# A nanobody against ribosomal protein bL21

The binder covers a face of the bacterial large ribosomal subunit protein bL21 built from strands and their connecting loops, where hydrophobic side chains lie beside polar and charged ones. All structures and outcomes here come from computed predictions of the interface, not from measured affinities.

Target: MYAIVESGGKQYKVQEGELFRVELLKSEEGSTLDISDVLAVVDGDNFKFGTPRVEGAKVVCSVLKHDKAKKILVFKYKPKKNYRRKQGHRQPYTLLKVEKIEA

Starting nanobody: EVQLVESGGGLVQPGGSLRLSCAASGYTISRLMTGWYRQAPGKGREFVAAITTAGFTLYADSVKGRFTISRDNSKNTVYLQMNSLRAEDTAVYYCAAVDPYSSSEIYWGQGTQVTVSS

The two are predicted to dock like this:
Amino acid sequence: MYAIVESGGKQYKVQEGELFRVELLKSEEGSTLDISDVLAVVDGDNFKFGTPRVEGAKVVCSVLKHDKAKKILVFKYKPKKNYRRKQGHRQPYTLLKVEKIEA
Amino acid sequence: EVQLVESGGGLVQPGGSLRLSCAASGYTISRLMTGWYRQAPGKGREFVAAITTAGFTLYADSVKGRFTISRDNSKNTVYLQMNSLRAEDTAVYYCAAVDPYSSSEIYWGQGTQVTVSS
Repeated sequence: MYAIVESGGKQYKVQEGELFRVELLKSEEGSTLDISDVLAVVDGDNFKFGTPRVEGAKVVCSVLKHDKAKKILVFKYKPKKNYRRKQGHRQPYTLLKVEKIEA
Repeated sequence: EVQLVESGGGLVQPGGSLRLSCAASGYTISRLMTGWYRQAPGKGREFVAAITTAGFTLYADSVKGRFTISRDNSKNTVYLQMNSLRAEDTAVYYCAAVDPYSSSEIYWGQGTQVTVSS
């Protein structure tokens, strides 16, 4: 069984026991949260197609940690000055573990 | 306003291949989660494959490894490549689509017949 979920404007394909990173959430580390923005659920030959969401479906997750992604360089361009500027950026994220897909 | 037109069905021998097309009009296919369903005589409509707006592909276990769903945004079309066809794949195949962000309605095509027979 797997699901397509949305969090922070991004889609994720998830299965029970899987770890995945989402846009930073406010939930406390060690807590449990439900993702109810479920676009699709596939269970063998069974499929639920969201219109726009799969009603009654949720993905139960454990909040493992909040952290920042590996540093990346971001170029900033200022047209009036005609120069480029490098900036370090580390994207904040929440690491979740899929405990259960309820559909 | 959204119209989905399936094509590519027909009669094929077991072990053969077909490619189904689902051409969309009145909507940009890349904004749709699009899928294929099939209905054999006397049975309910069952899921085959889907592709999300982000490009994730989803398959029923019965077709995994034999069927491939894909999308060509330049032709506003979704394809289902069906390989290693079996008699149990015989059905009317329907294209279905939904805008997962703004639509509460599933759009359906009229279906195309696939018959797998010796």

Numbering is sequential along each chain and follows no antibody scheme. Residues belong to the binder unless marked as the target's. Each trial mutates the best design so far, called the reference, and is compared with it.

## The loops over the target's strands

Trial 1 combines F56T, V98W and S103Y. In CDR2, Phe56 rests on target Ile4, Gln11 and Lys13. In CDR3, Val98 meets target Phe49 and Thr51, while Ser103 grazes target Thr51 and Pro52. Predicted affinity falls sharply, and the binder cannot be placed reliably. Losing one ring and crowding CDR3 with larger side chains may both contribute.

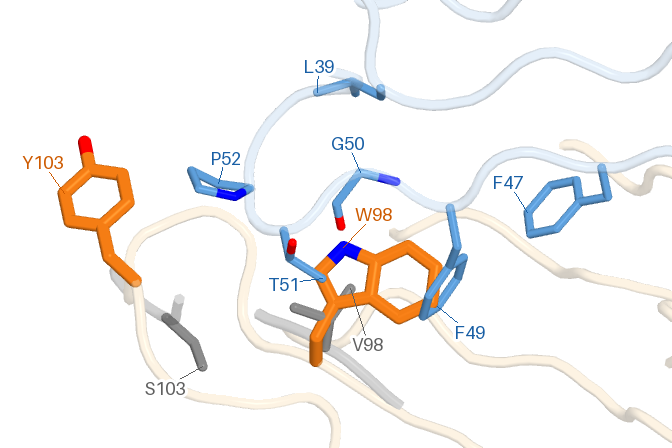
V98W and S103Y, laid onto the reference pose near target Phe49, Thr51 and Pro52, with old side chains gray, new ones orange and target residues blue. Only one of the repeated predictions is pictured each time, with dashes for its possible hydrogen bonds; a bond that most other predictions lack is treated as absent in the text.

Trial 2 pairs F56Q, at the same CDR2 contact, with D99Y, where Asp99 only brushes target Pro52. The calculation disfavors the pair and gives no dependable structure. Glutamine may be a poor substitute for the broad, flat surface of phenylalanine.

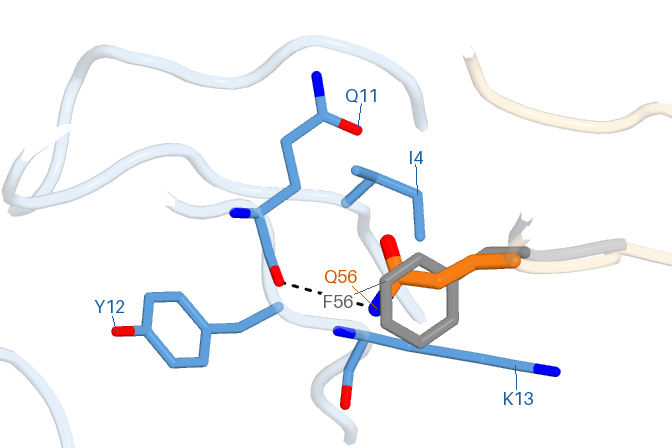
F56Q beside target Ile4, Gln11, Tyr12 and Lys13.

Trial 3 makes M33F and S104D. Met33 in CDR1 lies against target Leu39 and Phe49, and Ser104 skims target Thr51. Predicted affinity is essentially unchanged, so the starting design remains the reference. Phe33 keeps both contacts and adds target Gln11, while Asp104 stays marginal. An extra contact need not bring a gain.

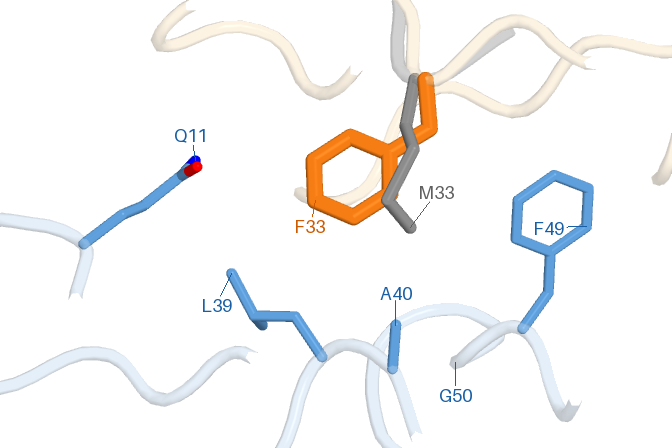
M33F near target Gln11, Leu39 and Phe49.

Trial 4 introduces Y101W and S104V. Tyr101 hydrogen-bonds to target Glu6 and Gln11 and leans on that glutamate, whereas Ser104 is peripheral. Predicted affinity decreases, and the binding geometry becomes uncertain. Tryptophan is aromatic but lacks the hydroxyl that probably suits these polar partners.

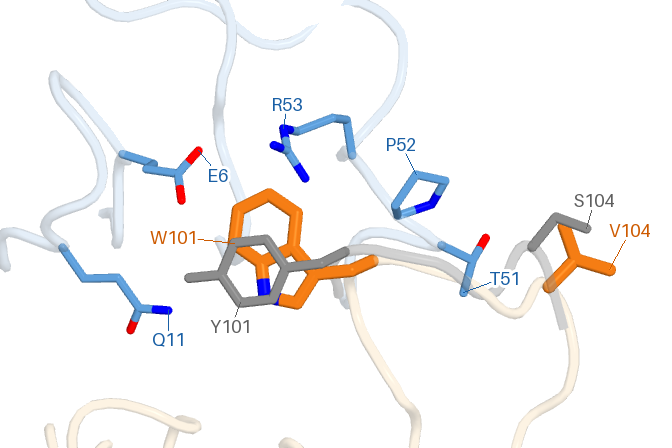
Y101W and S104V with target Glu6, Gln11 and Thr51.

## The hydrophobic patch and its neighbors

Trial 5 makes L58M and P100I. Leu58 sits among target Tyr2, Ile4, Val42 and Phe47, and Pro100 has a backbone hydrogen bond to target Arg53. Predicted affinity rises sharply, and this design becomes the reference. Both positions keep their contacts, while Met58 also reaches target Ala40 and Ile100 meets target Leu39, although Tyr101 stops packing against target Glu6. Fuller hydrophobic coverage is a plausible cause, but neither mutation can be credited alone.

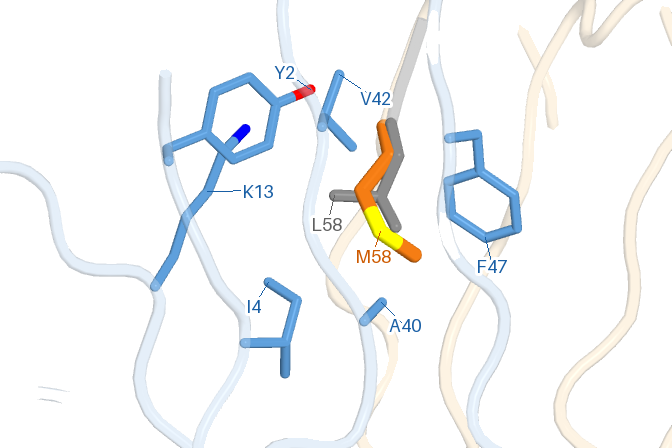
L58M among target Tyr2, Ile4, Ala40, Val42 and Phe47.

Trial 6 tests V98L and S104H. Val98 contacts target Phe49 and Thr51, and Ser104 just reaches the latter. The pair is predicted to weaken binding greatly. Leu98 retains both partners, and His104 makes no lasting contact, so the contacts do not explain a loss this large.

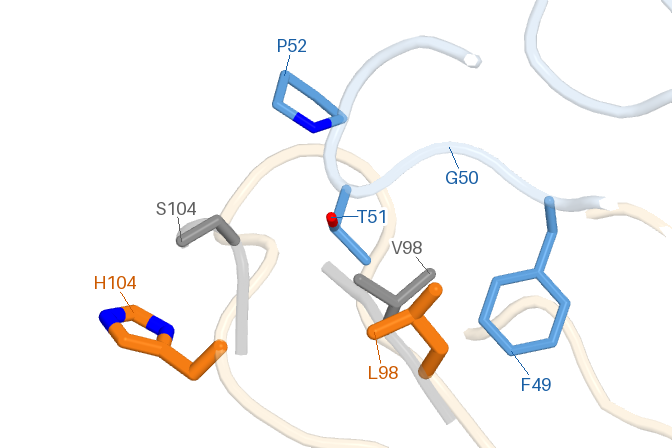
V98L and S104H near target Phe49 and Thr51.

Trial 7 combines M33I, F56A and S104E. In this reference, Met33 touches target Phe49, Phe56 spans target Ile4, Gln11, Tyr12 and Lys13, and Ser104 grazes target Thr51. The calculation strongly disfavors the variant and finds no trustworthy placement. Stripping away the Phe56 ring is a likely contributor, though the other mutations may matter too.

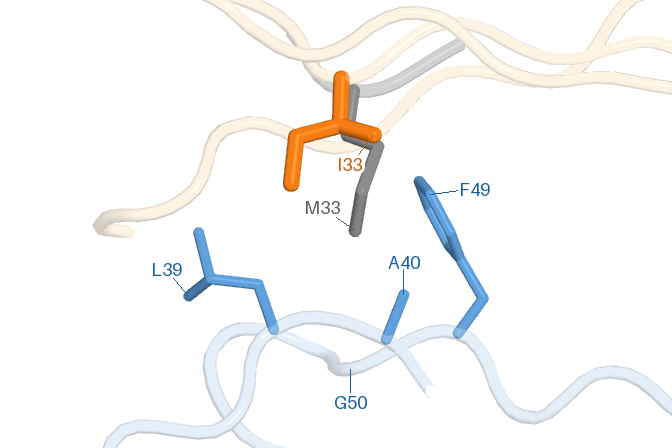
M33I beside target Leu39 and Phe49.

Trial 8 makes I100G and Y101S. Ile100 contacts target Leu39 and has the backbone bond to target Arg53, while Tyr101 hydrogen-bonds to target Glu6. Predicted affinity falls steeply. Gly100 merely brushes target Pro52, and Ser101 has no stable partner. Glycine offers no side chain to bury, and serine probably cannot carry its hydroxyl as far as tyrosine does.

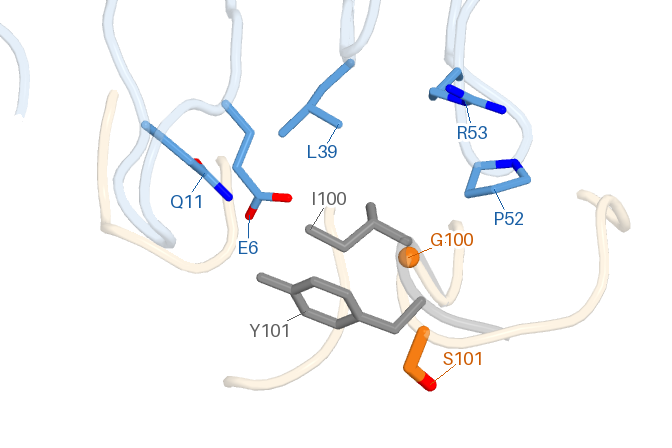
I100G and Y101S with target Glu6, Leu39, Pro52 and Arg53.

Trial 9 introduces M58I and I100Y. Met58 covers target Tyr2, Ile4, Ala40, Val42 and Phe47, and Ile100 engages target Leu39 and Arg53. A large decrease in predicted affinity follows, with no reliable model of the complex. Shape may be the reason: isoleucine branches near the backbone where methionine is slender, and tyrosine is much bulkier than isoleucine.

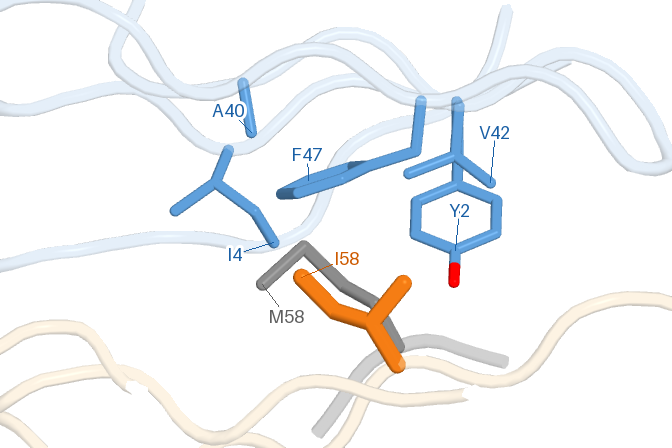
M58I among target Tyr2, Ile4, Ala40, Val42 and Phe47.

## The edges of the interface

Trial 10 combines Y59N, S103N and I106V. Tyr59 makes a backbone hydrogen bond to target Tyr2, Ser103 skims target Thr51 and Pro52, and Ile106 rests on target Phe49 and Thr51. Predicted affinity increases, and all three mutations enter the reference. Asn59 preserves the backbone bond, Asn103 hydrogen-bonds to target Thr51, and Val106 keeps only target Phe49. Nearby, Ile100 gains target Gly50 and Pro52, Tyr101 gains target Pro52, and Val98 loses target Thr51. The new bond and a resettled CDR3 could account for the gain.

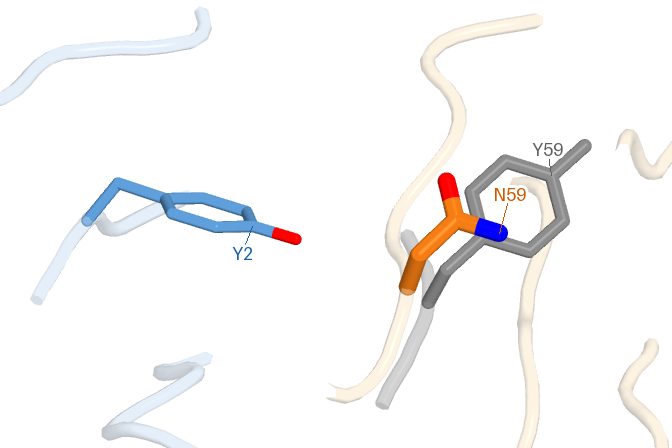
Y59N beside target Tyr2.

Trial 11 makes A54Q and S102A. Ala54 touches target Gln11, while Ser102 has no persistent contact. The pair is predicted to strengthen binding and is carried forward. Gln54 hydrogen-bonds to the backbone of target Gly9 and Gln11 and lies against target Lys10 and Gln11. Ala102 remains unengaged, and Phe56 loses target Ile4. Glutamine's longer, polar side chain plausibly helps, though an indirect effect of Ala102 is possible.

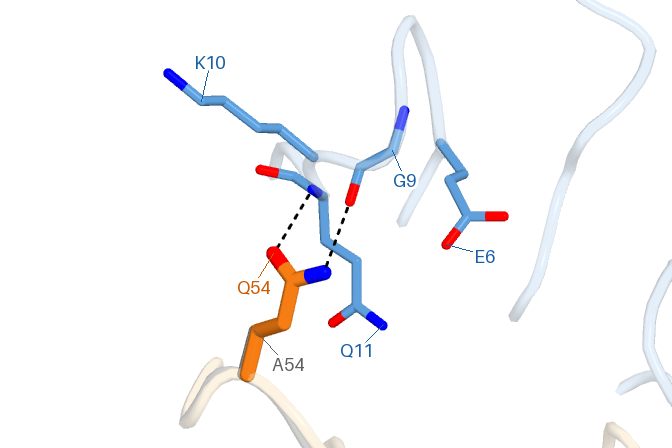
A54Q near target Gly9, Lys10 and Gln11.

## Along CDR2 and CDR3

Trial 12 pairs A50T with I100F. Ala50 sits against target Phe47, and Ile100 now contacts target Leu39, Gly50, Thr51 and Pro52. Predicted affinity decreases greatly, and no convincing arrangement emerges. Either site may lack room for a larger side chain.

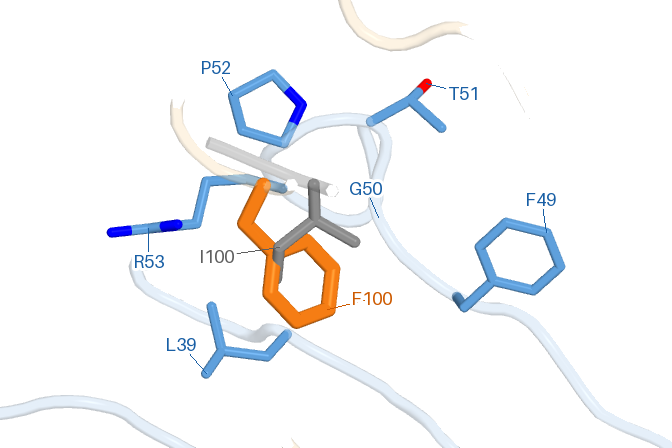
I100F with target Leu39, Gly50, Thr51 and Pro52.

Trial 13 makes T57N, V98E and V106I. Thr57 has a backbone hydrogen bond to target Lys13, and both valines touch target Phe49. This combination is strongly disfavored by the calculation. Asn57 and Ile106 keep those contacts, but Glu98 trades target Phe49 for target Thr51, and Ile100 loses target Gly50, Thr51 and Pro52. A charge beside the hydrophobic patch may unsettle CDR3.

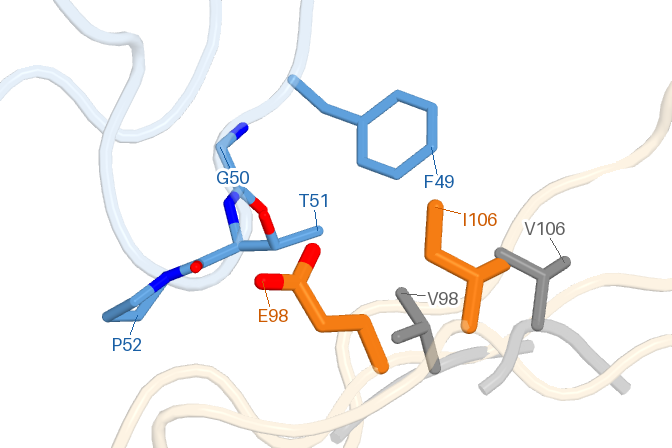
V98E and V106I near target Phe49 and Thr51.

Trial 14 introduces T52K and Y101L. Thr52 contacts target Ile4 and hydrogen-bonds to target Gln11, while Tyr101 bonds to target Glu6 and rests on target Pro52. Predicted affinity falls sharply, leaving the binder's position unresolved. Lysine is probably too long for the threonine site, and leucine's side chain cannot hydrogen-bond.

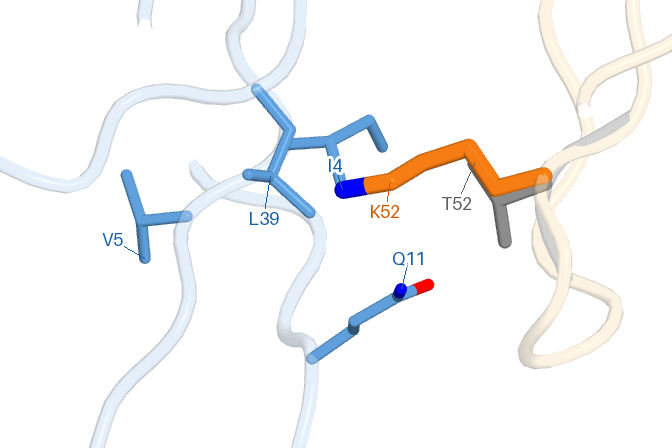
T52K, laid onto the reference pose near target Ile4, Gln11 and Leu39.

Trial 15 tests T57S and Y101D, changing the residues that bond to target Lys13 and Glu6, respectively. These mutations are predicted to weaken binding. Ser57 retains the backbone bond, but Asp101 finds no steady partner. Ile100 also loses target Gly50 and Thr51, and Asn103 loses its hydrogen bond. Aspartate is short and may be repelled by target Glu6.

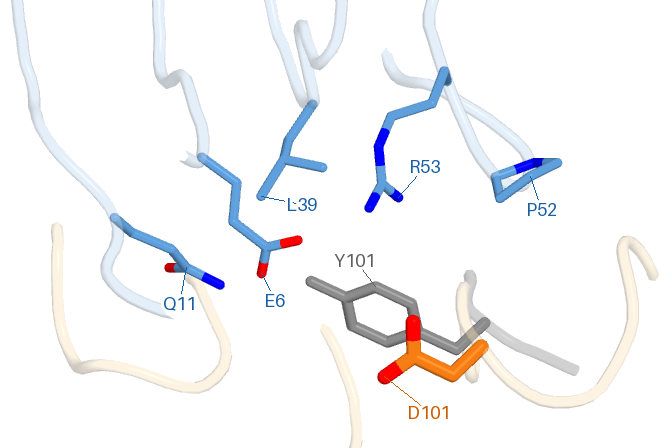
Y101D near target Glu6, Gln11 and Pro52.

Trial 16 makes I100L and Y101W. Ile100 fits against target Leu39 and the target loop from Gly50 to Pro52, and Tyr101 links target Glu6 and Pro52. The calculation strongly disfavors the pair. Leu100 makes only glancing contacts, Trp101 has no stable ones, and Asn103 loses its bond, although Gln54 gains a backbone hydrogen bond to target Gln11. This stretch of CDR3 seems to need particular shapes as well as the general chemistry.

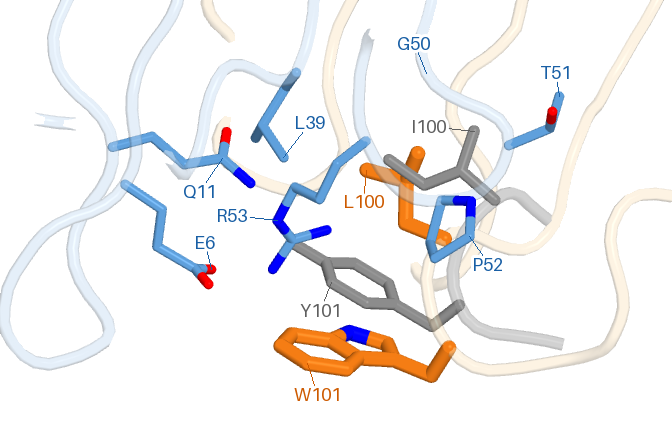
I100L and Y101W with target Glu6, Leu39, Gly50 and Pro52.

## The whole interface

The best design overall comes from trial 11 and carries A54Q, L58M, Y59N, P100I, S102A, S103N and I106V. Its predicted affinity is far above that of the starting nanobody, and its interface is modelled with confidence.

Final nanobody: EVQLVESGGGLVQPGGSLRLSCAASGYTISRLMTGWYRQAPGKGREFVAAITTQGFTMNADSVKGRFTISRDNSKNTVYLQMNSLRAEDTAVYYCAAVDIYANSEVYWGQGTQVTVSS

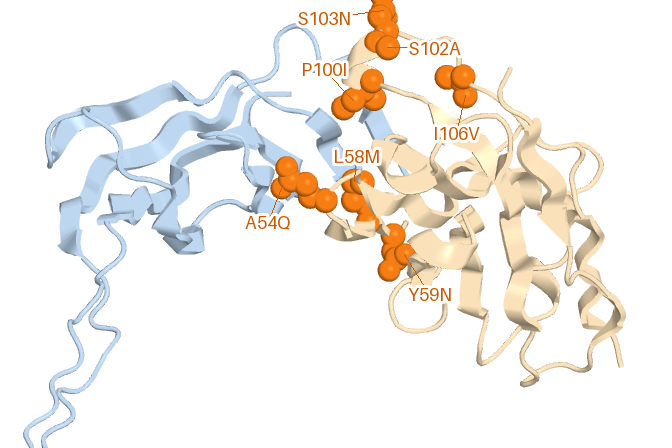
The final complex, with the target pale blue, the binder pale orange and side chains that differ from the start as orange spheres.

The predictions favor closely fitted nonpolar side chains over the target's hydrophobic patch. Met58 covers target Tyr2, Ile4, Val42 and Phe47, with the binder's Ala50 and Phe47 alongside. Met33, Val98 and Val106 meet target Phe49, and Ile100 bridges target Leu39 and the target loop around Thr51. Phenylalanine appears tolerated at binder position 33.

Around that patch, they favor polar groups with enough reach: Tyr101 for target Glu6, Gln54 for the target backbone at Gly9 and Gln11, and Asn103 for target Thr51. Thr52 and Thr53 hold target Gln11, Phe56 lays a ring along that strand, and framework residues 60 to 62 meet target Gly44 and Asp45. Binder positions 57 and 59 keep their backbone bonds with different side chains.

Because the mutations come in groups, rules for single positions remain inferences. With that limit, the predictions argue against removing the Phe56 ring, replacing Tyr101, enlarging Ala50 or Thr52, adding bulk or charge at Val98, and exchanging Ile100 for glycine, leucine or an aromatic residue.